Researcher: The target is BMERB domain containing 1, possibly just one domain of it. Where does our nanobody sit?

Modeller: On a helical surface mixing charged and hydrophobic side chains. All structures and outcomes here are computed, not measured.

Researcher: The target sequence is: MPEEIELEMAKIQRLREVLVRRESELRFMMDDIQLCKDIMNLKKELQNLVAIPEKEKTTTQKKREDELIQKIHKLVQKRDFLVDDAEVERLREQEEDKEMAEFLRIKLKPLDKVTQPPASKVYLSLY

The starting nanobody, numbered sequentially rather than by an antibody scheme, is: DVQLVESGGGLVQPGGSLRLSCAASGDTSSIKQMGWYRQAPGKQRELVATIRRSGKIKYADSVKGRFTISRDNAKNTVYLQMNSLRPEDTAVYYCNALSGTRTKPLEEYWGQGTLVTVSS

This is the structural model for those sequences.
Amino acid sequence: MPEEIELEMAKIQRLREVLVRRESELRFMMDDIQLCKDIMNLKKELQNLVAIPEKEKTTTQKKREDELIQKIHKLVQKRDFLVDDAEVERLREQEEDKEMAEFLRIKLKPLDKVTQPPASKVYLSLY
Amino acid sequence: DVQLVESGGGLVQPGGSLRLSCAASGDTSSIKQMGWYRQAPGKQRELVATIRRSGKIKYADSVKGRFTISRDNAKNTVYLQMNSLRPEDTAVYYCNALSGTRTKPLEEYWGQGTLVTVSS
């Protein structure tokens, strides 16, 4: 029946939307993990340079120290942008889920009991 | 694709004010940040101000307190209100946008630039 086909197509489209969102969340987590690792490694190198008494530091070591400070700052700013933008996306997805749930409650049988995912805050709590 | 069109540049005396506009068109729903950069003759292009999709704003130290960035989402337009202008603010001002999705890399888009001259 055409009505059954329309209902099944809506169910499939919603599942597809859920999968795209989860892929996006995973990619954000992977990027954030890599940024945290890069920042940590640069901080370790900086700590080793800072431990050298100023009287004993070479010009090259002082230049590297300054370079590390600037690199760390840039990576921290990049991470701040990623986290900020991921929160904006999470709020948009949450609003879309509220609108879709209301639409389906009014127009269709409760398909969303089975297929509607919760909005996930777990990935952003690593912030 | 995103297209950016700047306007509002011109000649102004020191202490004066100008308001720059940058209208975005095309795939504006993918824009994550808009901002202004400037390039004085013989200098490298430098950040002036940015505004993120979240509403977070960042200014270069040299313009804090004098310049204000704002956004009109309905028109996909950002503004730069420049007050207390100084001769060192003389530059070509470029609109910039960062666009992309969480699954695709950010891409930068630039306007053609608008000249601001601060001179007596």

Which direction does binding move with R52K + S54Y + R102G? In CDR2, R52 lies against the target's F81 and forms salt bridges with its D80 and D84, while S54 hydrogen-bonds to D84. In CDR3, R102 grazes target S24, R27, E89 and E93.

Modeller: Sharply downward, by prediction, with no reliable pose. Disturbing both D84 partners may be responsible, but no swap is isolated. We keep the starting design.

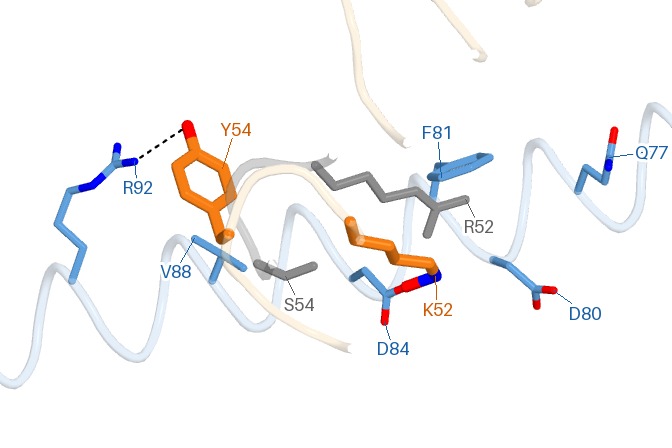
R52K and S54Y near target D80, F81 and D84, with old side chains gray, new ones orange and target residues blue. Throughout, dashed lines are the polar contacts of just the one model drawn; the text counts only contacts that most of the models share.

Researcher: Does R102->K alone, replacing that lightly touching arginine, make the association less stable?

Modeller: No, it is predicted to become more stable. Lysine rests against target V20 and S24, makes a backbone hydrogen bond with R27, and forms salt bridges with E89 and E93. Its slimmer tip may reach those acids more easily. This becomes the best design so far.

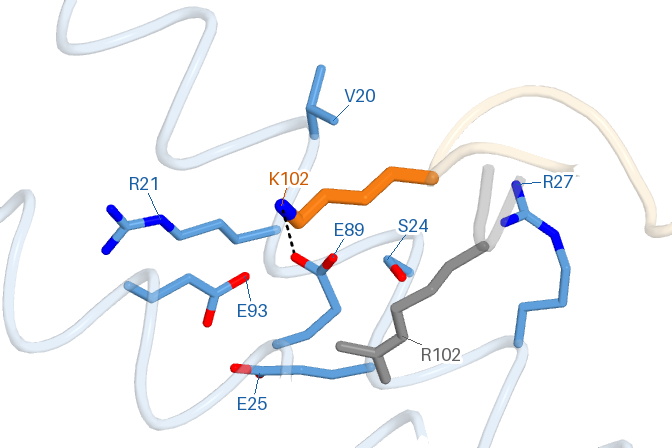
R102K among target V20, S24, R27, E89 and E93.

Researcher: Does K104->E push affinity up or down? This CDR3 lysine has no lasting target contact.

Modeller: Neither, the prediction suggests. Glutamate finds no partner either, which probably explains why the charge reversal is tolerated. K104 stays.

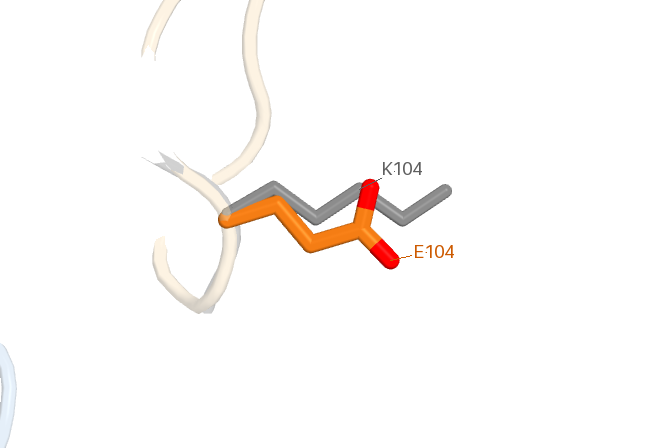
K104E, with no target residue close enough to draw.

Researcher: How does T101->S + K102->R + T103->Y change affinity? T101 has no steady contact, K102 holds those two salt bridges, and T103 brushes target V20 and R27.

Modeller: It is expected to lower it. R102 pairs with target E17 instead and approaches the like-charged R92, while S101 and Y103 add nothing. That exchange may be unfavorable, though the swaps are confounded. None is kept.

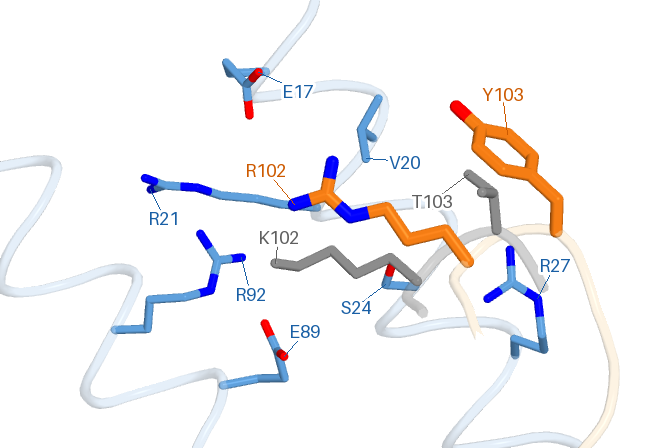
K102R and T103Y near target E17, V20, R27 and R92.

Researcher: What is the net effect of Q33->A + T101->S + K102->R? Q33, in CDR1, lies against target F81; the other two start as before.

Modeller: A predicted gain. The pose shifts: A33 still meets F81, binder T50 joins it, and framework Y37 hydrogen-bonds to target K74 and Q77. R102 now pairs with E23, and S101 grazes R27. A smaller residue 33 may let F81 settle closer, though dropping T103->Y also distinguishes this variant from the previous one. All three swaps enter the best design so far.

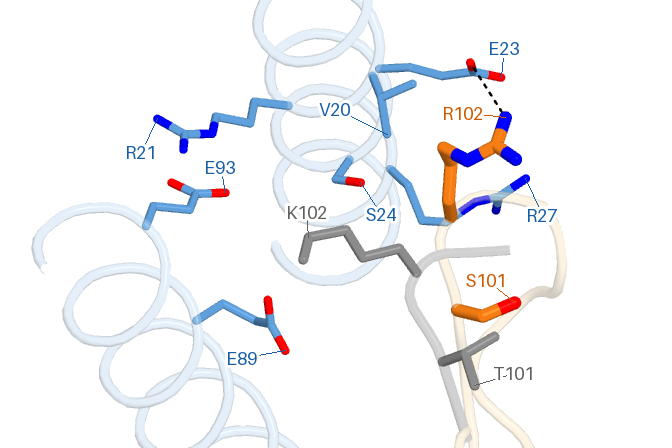
K102R and T101S near target V20, E23, S24 and R27.

Researcher: Is R53->Y + R102->T + E108->W predicted to bind more strongly? R53 pairs with target D85 and E89, R102 with E23, and CDR3's E108 with K74.

Modeller: No, far more weakly, and no credible pose emerges. Removing three charged partners together is a plausible cause. We discard it.

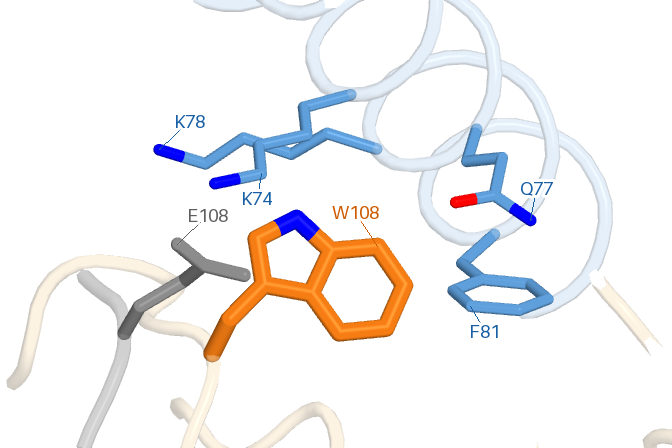
E108W near target K74, Q77, K78 and F81.

Researcher: Which way does binding go with S54->A + S101->F + K104->E? S54 hydrogen-bonds to target D84; the others skim R27.

Modeller: Steeply down in the model. A54 touches D84 without the hydrogen bond, F101 finds no partner, and E104 grazes K78. The pose shifts, losing binder Y37's hydrogen bonds. K104->E looked neutral earlier, so I suspect the other two. Nothing carries forward.

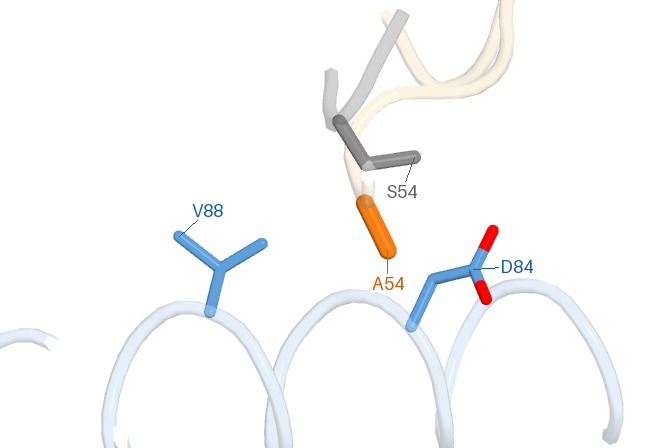
S54A beside target D84 and V88.

Researcher: Does R52->V + K104->W + E108->Y destabilize the association? R52 contacts target F81 and pairs with D84, K104 skims R27, and E108 pairs with K74.

Modeller: Yes, greatly, by prediction. The nanobody binds in a different pose, with V52 against target D85, Y108 against L91 and E95, and W104 free. Losing two salt bridges may unmoor it. We set it aside.

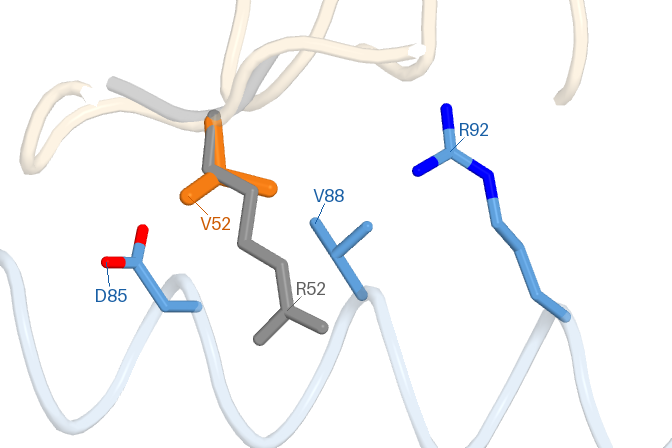
R52V near target D85, V88 and R92, with the old binder laid onto the new pose.

Researcher: Would K58->D + L98->F + E108->T push affinity up or down? K58 in CDR2 has no steady contact, L98 in CDR3 lies against target K78 and F81, and E108 contacts K74 and K78.

Modeller: Up, in the prediction. F98 keeps both neighbors, D58 stays free, T108 grazes K78, and binder L106 gains target L35. Salt bridges to K74 and D84 disappear, so better hydrophobic packing may compensate, although no swap can take sole credit. This is now the best design so far.

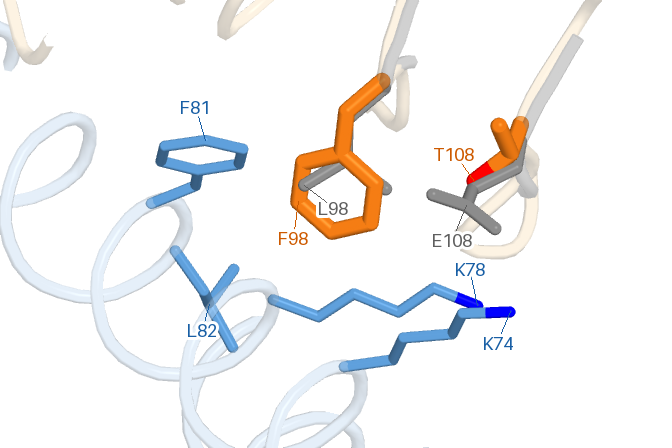
L98F and E108T near target K74, K78, F81 and L82.

Researcher: How does S54->W, replacing the hydrogen-bond partner of target D84, affect affinity?

Modeller: It is predicted to lower it. Tryptophan hydrogen-bonds to target D85 and leans on V88 and R92, but binder R53 loses V88 and its E89 salt bridge. The bulky ring seems to displace a useful neighbor. S54 stays.

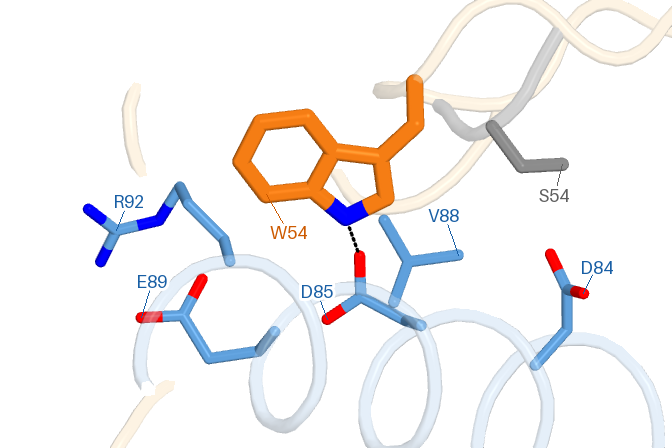
S54W near target D84, D85, V88, E89 and R92.

Researcher: What is the net effect of F98->T, where the ring meets target K78 and F81?

Modeller: A large predicted loss. Threonine keeps only F81, the pose shifts, and binder A33 and Y37 lose their hold on F81 and Q77. It is probably too small and polar for this space. F98 stays.

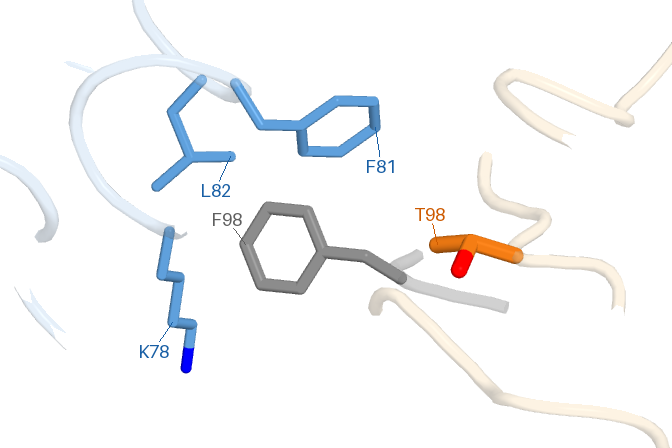
F98T near target K78, F81 and L82.

Researcher: Should A33->N + K104->Q + T108->Y bind more strongly? A33 contacts target F81, while K104 grazes R27 and T108 grazes K78.

Modeller: No, it is modelled as much weaker. N33 keeps F81, Q104 is free and Y108 rests on K78, but binder L106 loses target L35 and R102 loses V20. Added bulk at 33 or 108 may unsettle CDR3. We keep none of them.

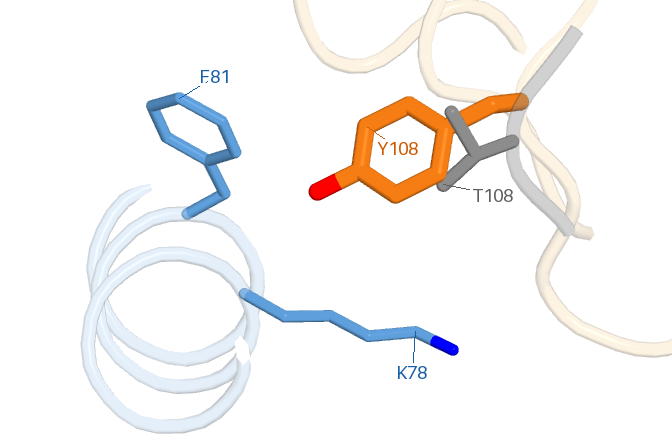
T108Y beside target K78 and F81.

Researcher: Where does binding move with T103->S, given threonine's glancing contact with target R27?

Modeller: Predicted binding stays about flat. Serine brushes R27 too, so the methyl group seems to contribute little. We retain T103.

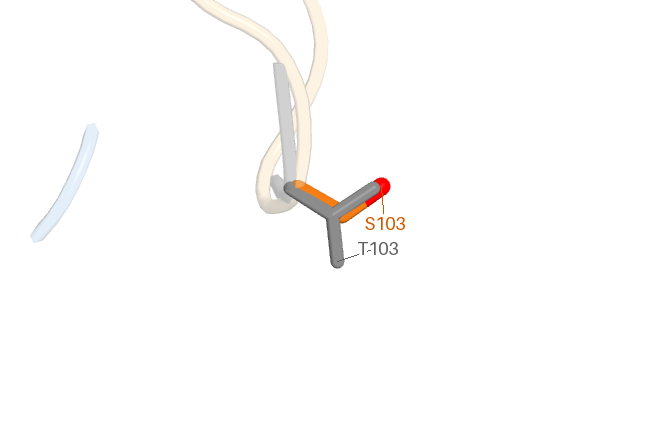
T103S, with no target residue near enough to show.

Researcher: Does F98->H, a different ring against target K78 and F81, make the complex less stable?

Modeller: Yes, much less, according to the model. Histidine keeps both contacts, yet binder L106 loses target L35 and R102 loses V20. A ring alone seems insufficient; the spot probably needs hydrophobicity. Phenylalanine remains.

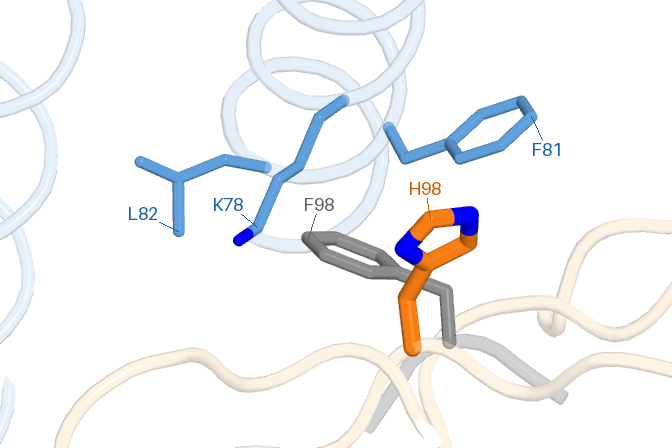
F98H near target K78, F81 and L82.

Researcher: What is your view of D58->E + F98->R + T108->E: up or down? D58 is free, F98 contacts target K78 and F81, and T108 skims K78.

Modeller: Down, as computed. The pose shifts, with R98 keeping only F81, E58 brushing Q77 and E108 unpaired. A positive charge may sit poorly near target K78, but that swap is not isolated. The variant is dropped.

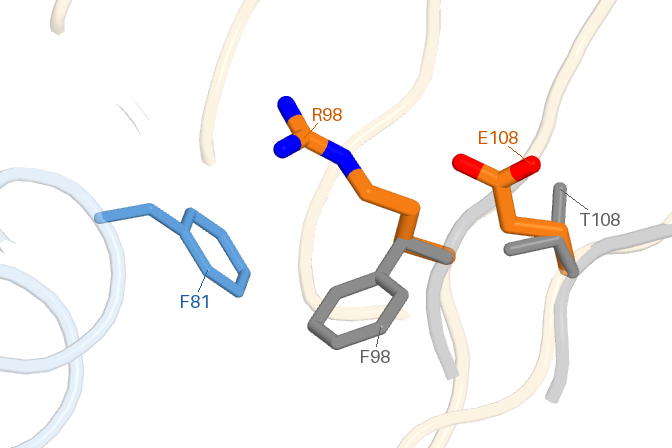
F98R and T108E near target F81, with the old binder laid onto the new pose.

Researcher: How does S54->R change affinity, replacing the hydroxyl bonded to target D84?

Modeller: Predicted affinity falls sharply, with no dependable pose. Arginine might seem suited to an acidic patch, but it may be too large here, or repelled by the binder's own R52 and R53. Serine remains.

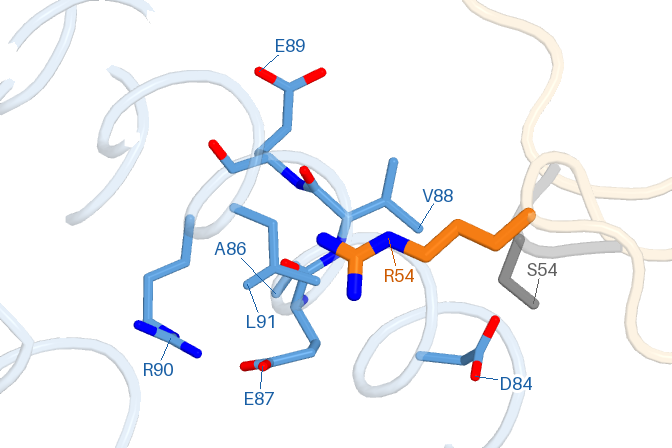
S54R near target D84, E87 and V88, with the variant laid onto the earlier design's pose.

Researcher: What is the net result of T108->A, where threonine just reaches target K78?

Modeller: A large loss of predicted binding. Alanine has no steady contact, and binder L106 moves from target D31 toward K78. So slight an original contact does not explain the drop; threonine may support the loop's shape. We keep it.

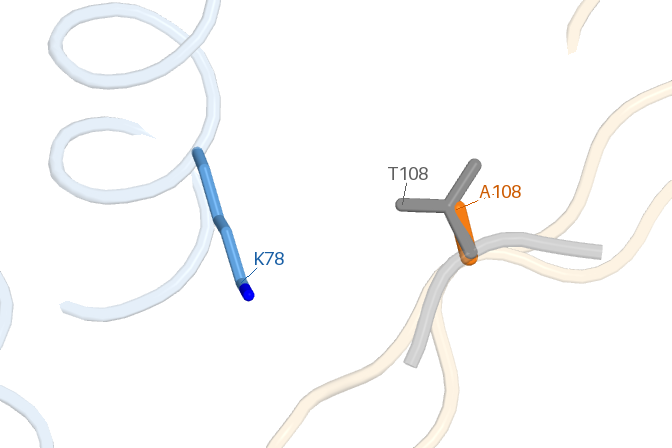
T108A beside target K78.

Researcher: Is R52->G + S101->G + P105->I expected to bind more strongly? R52 lies against target F81 and D84; the other two graze R27.

Modeller: No, more weakly in the model. G52 only brushes D84, G101 brushes D31, I105 is free, and binder R102 loses target V20 and E23. Lost packing and a more flexible CDR3 could both contribute. It is not kept.

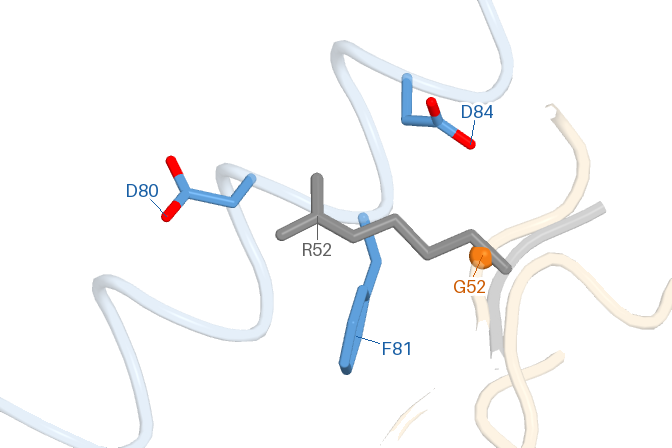
R52G near target D80, F81 and D84.

Researcher: Which design comes out best overall?

Modeller: The one carrying Q33->A + K58->D + L98->F + T101->S + E108->T, with position 102 back to arginine. It is predicted to bind far better than the start, with a confidently modelled interface.

Its sequence is: DVQLVESGGGLVQPGGSLRLSCAASGDTSSIKAMGWYRQAPGKQRELVATIRRSGKIDYADSVKGRFTISRDNAKNTVYLQMNSLRPEDTAVYYCNAFSGSRTKPLETYWGQGTLVTVSS

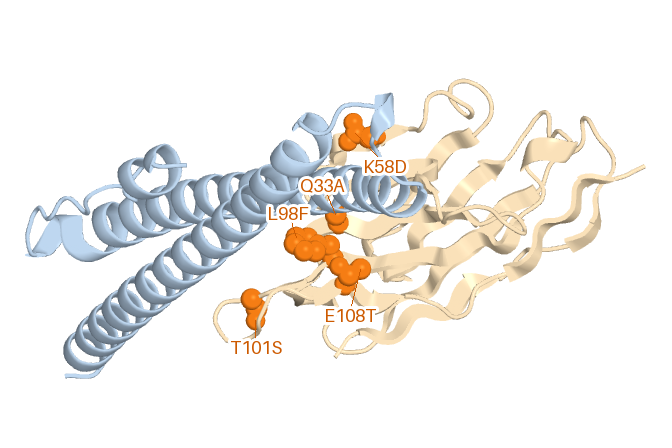
The final complex, with the target pale blue, the binder pale orange and side chains differing from the start as orange spheres.

Researcher: What does this target want from a binder?

Modeller: The predictions favor surrounding target F81 with binder A33, T50, R52 and a large hydrophobic residue at 98, where phenylalanine does best. Binder L106 covers target L35 and L82, and Y37 hydrogen-bonds to Q77. Positive side chains meet the target's acids: binder K32 and R53 at D85, R53 at E89, and R102 at E23. Position 54 favors a small hydrogen-bond donor for target D84, and 108 favors threonine over alanine. Binder positions 103 and 104 tolerate at least some change. The predictions argue against bulk at 54, small or polar residues at 98, and stripping away several charged partners at once.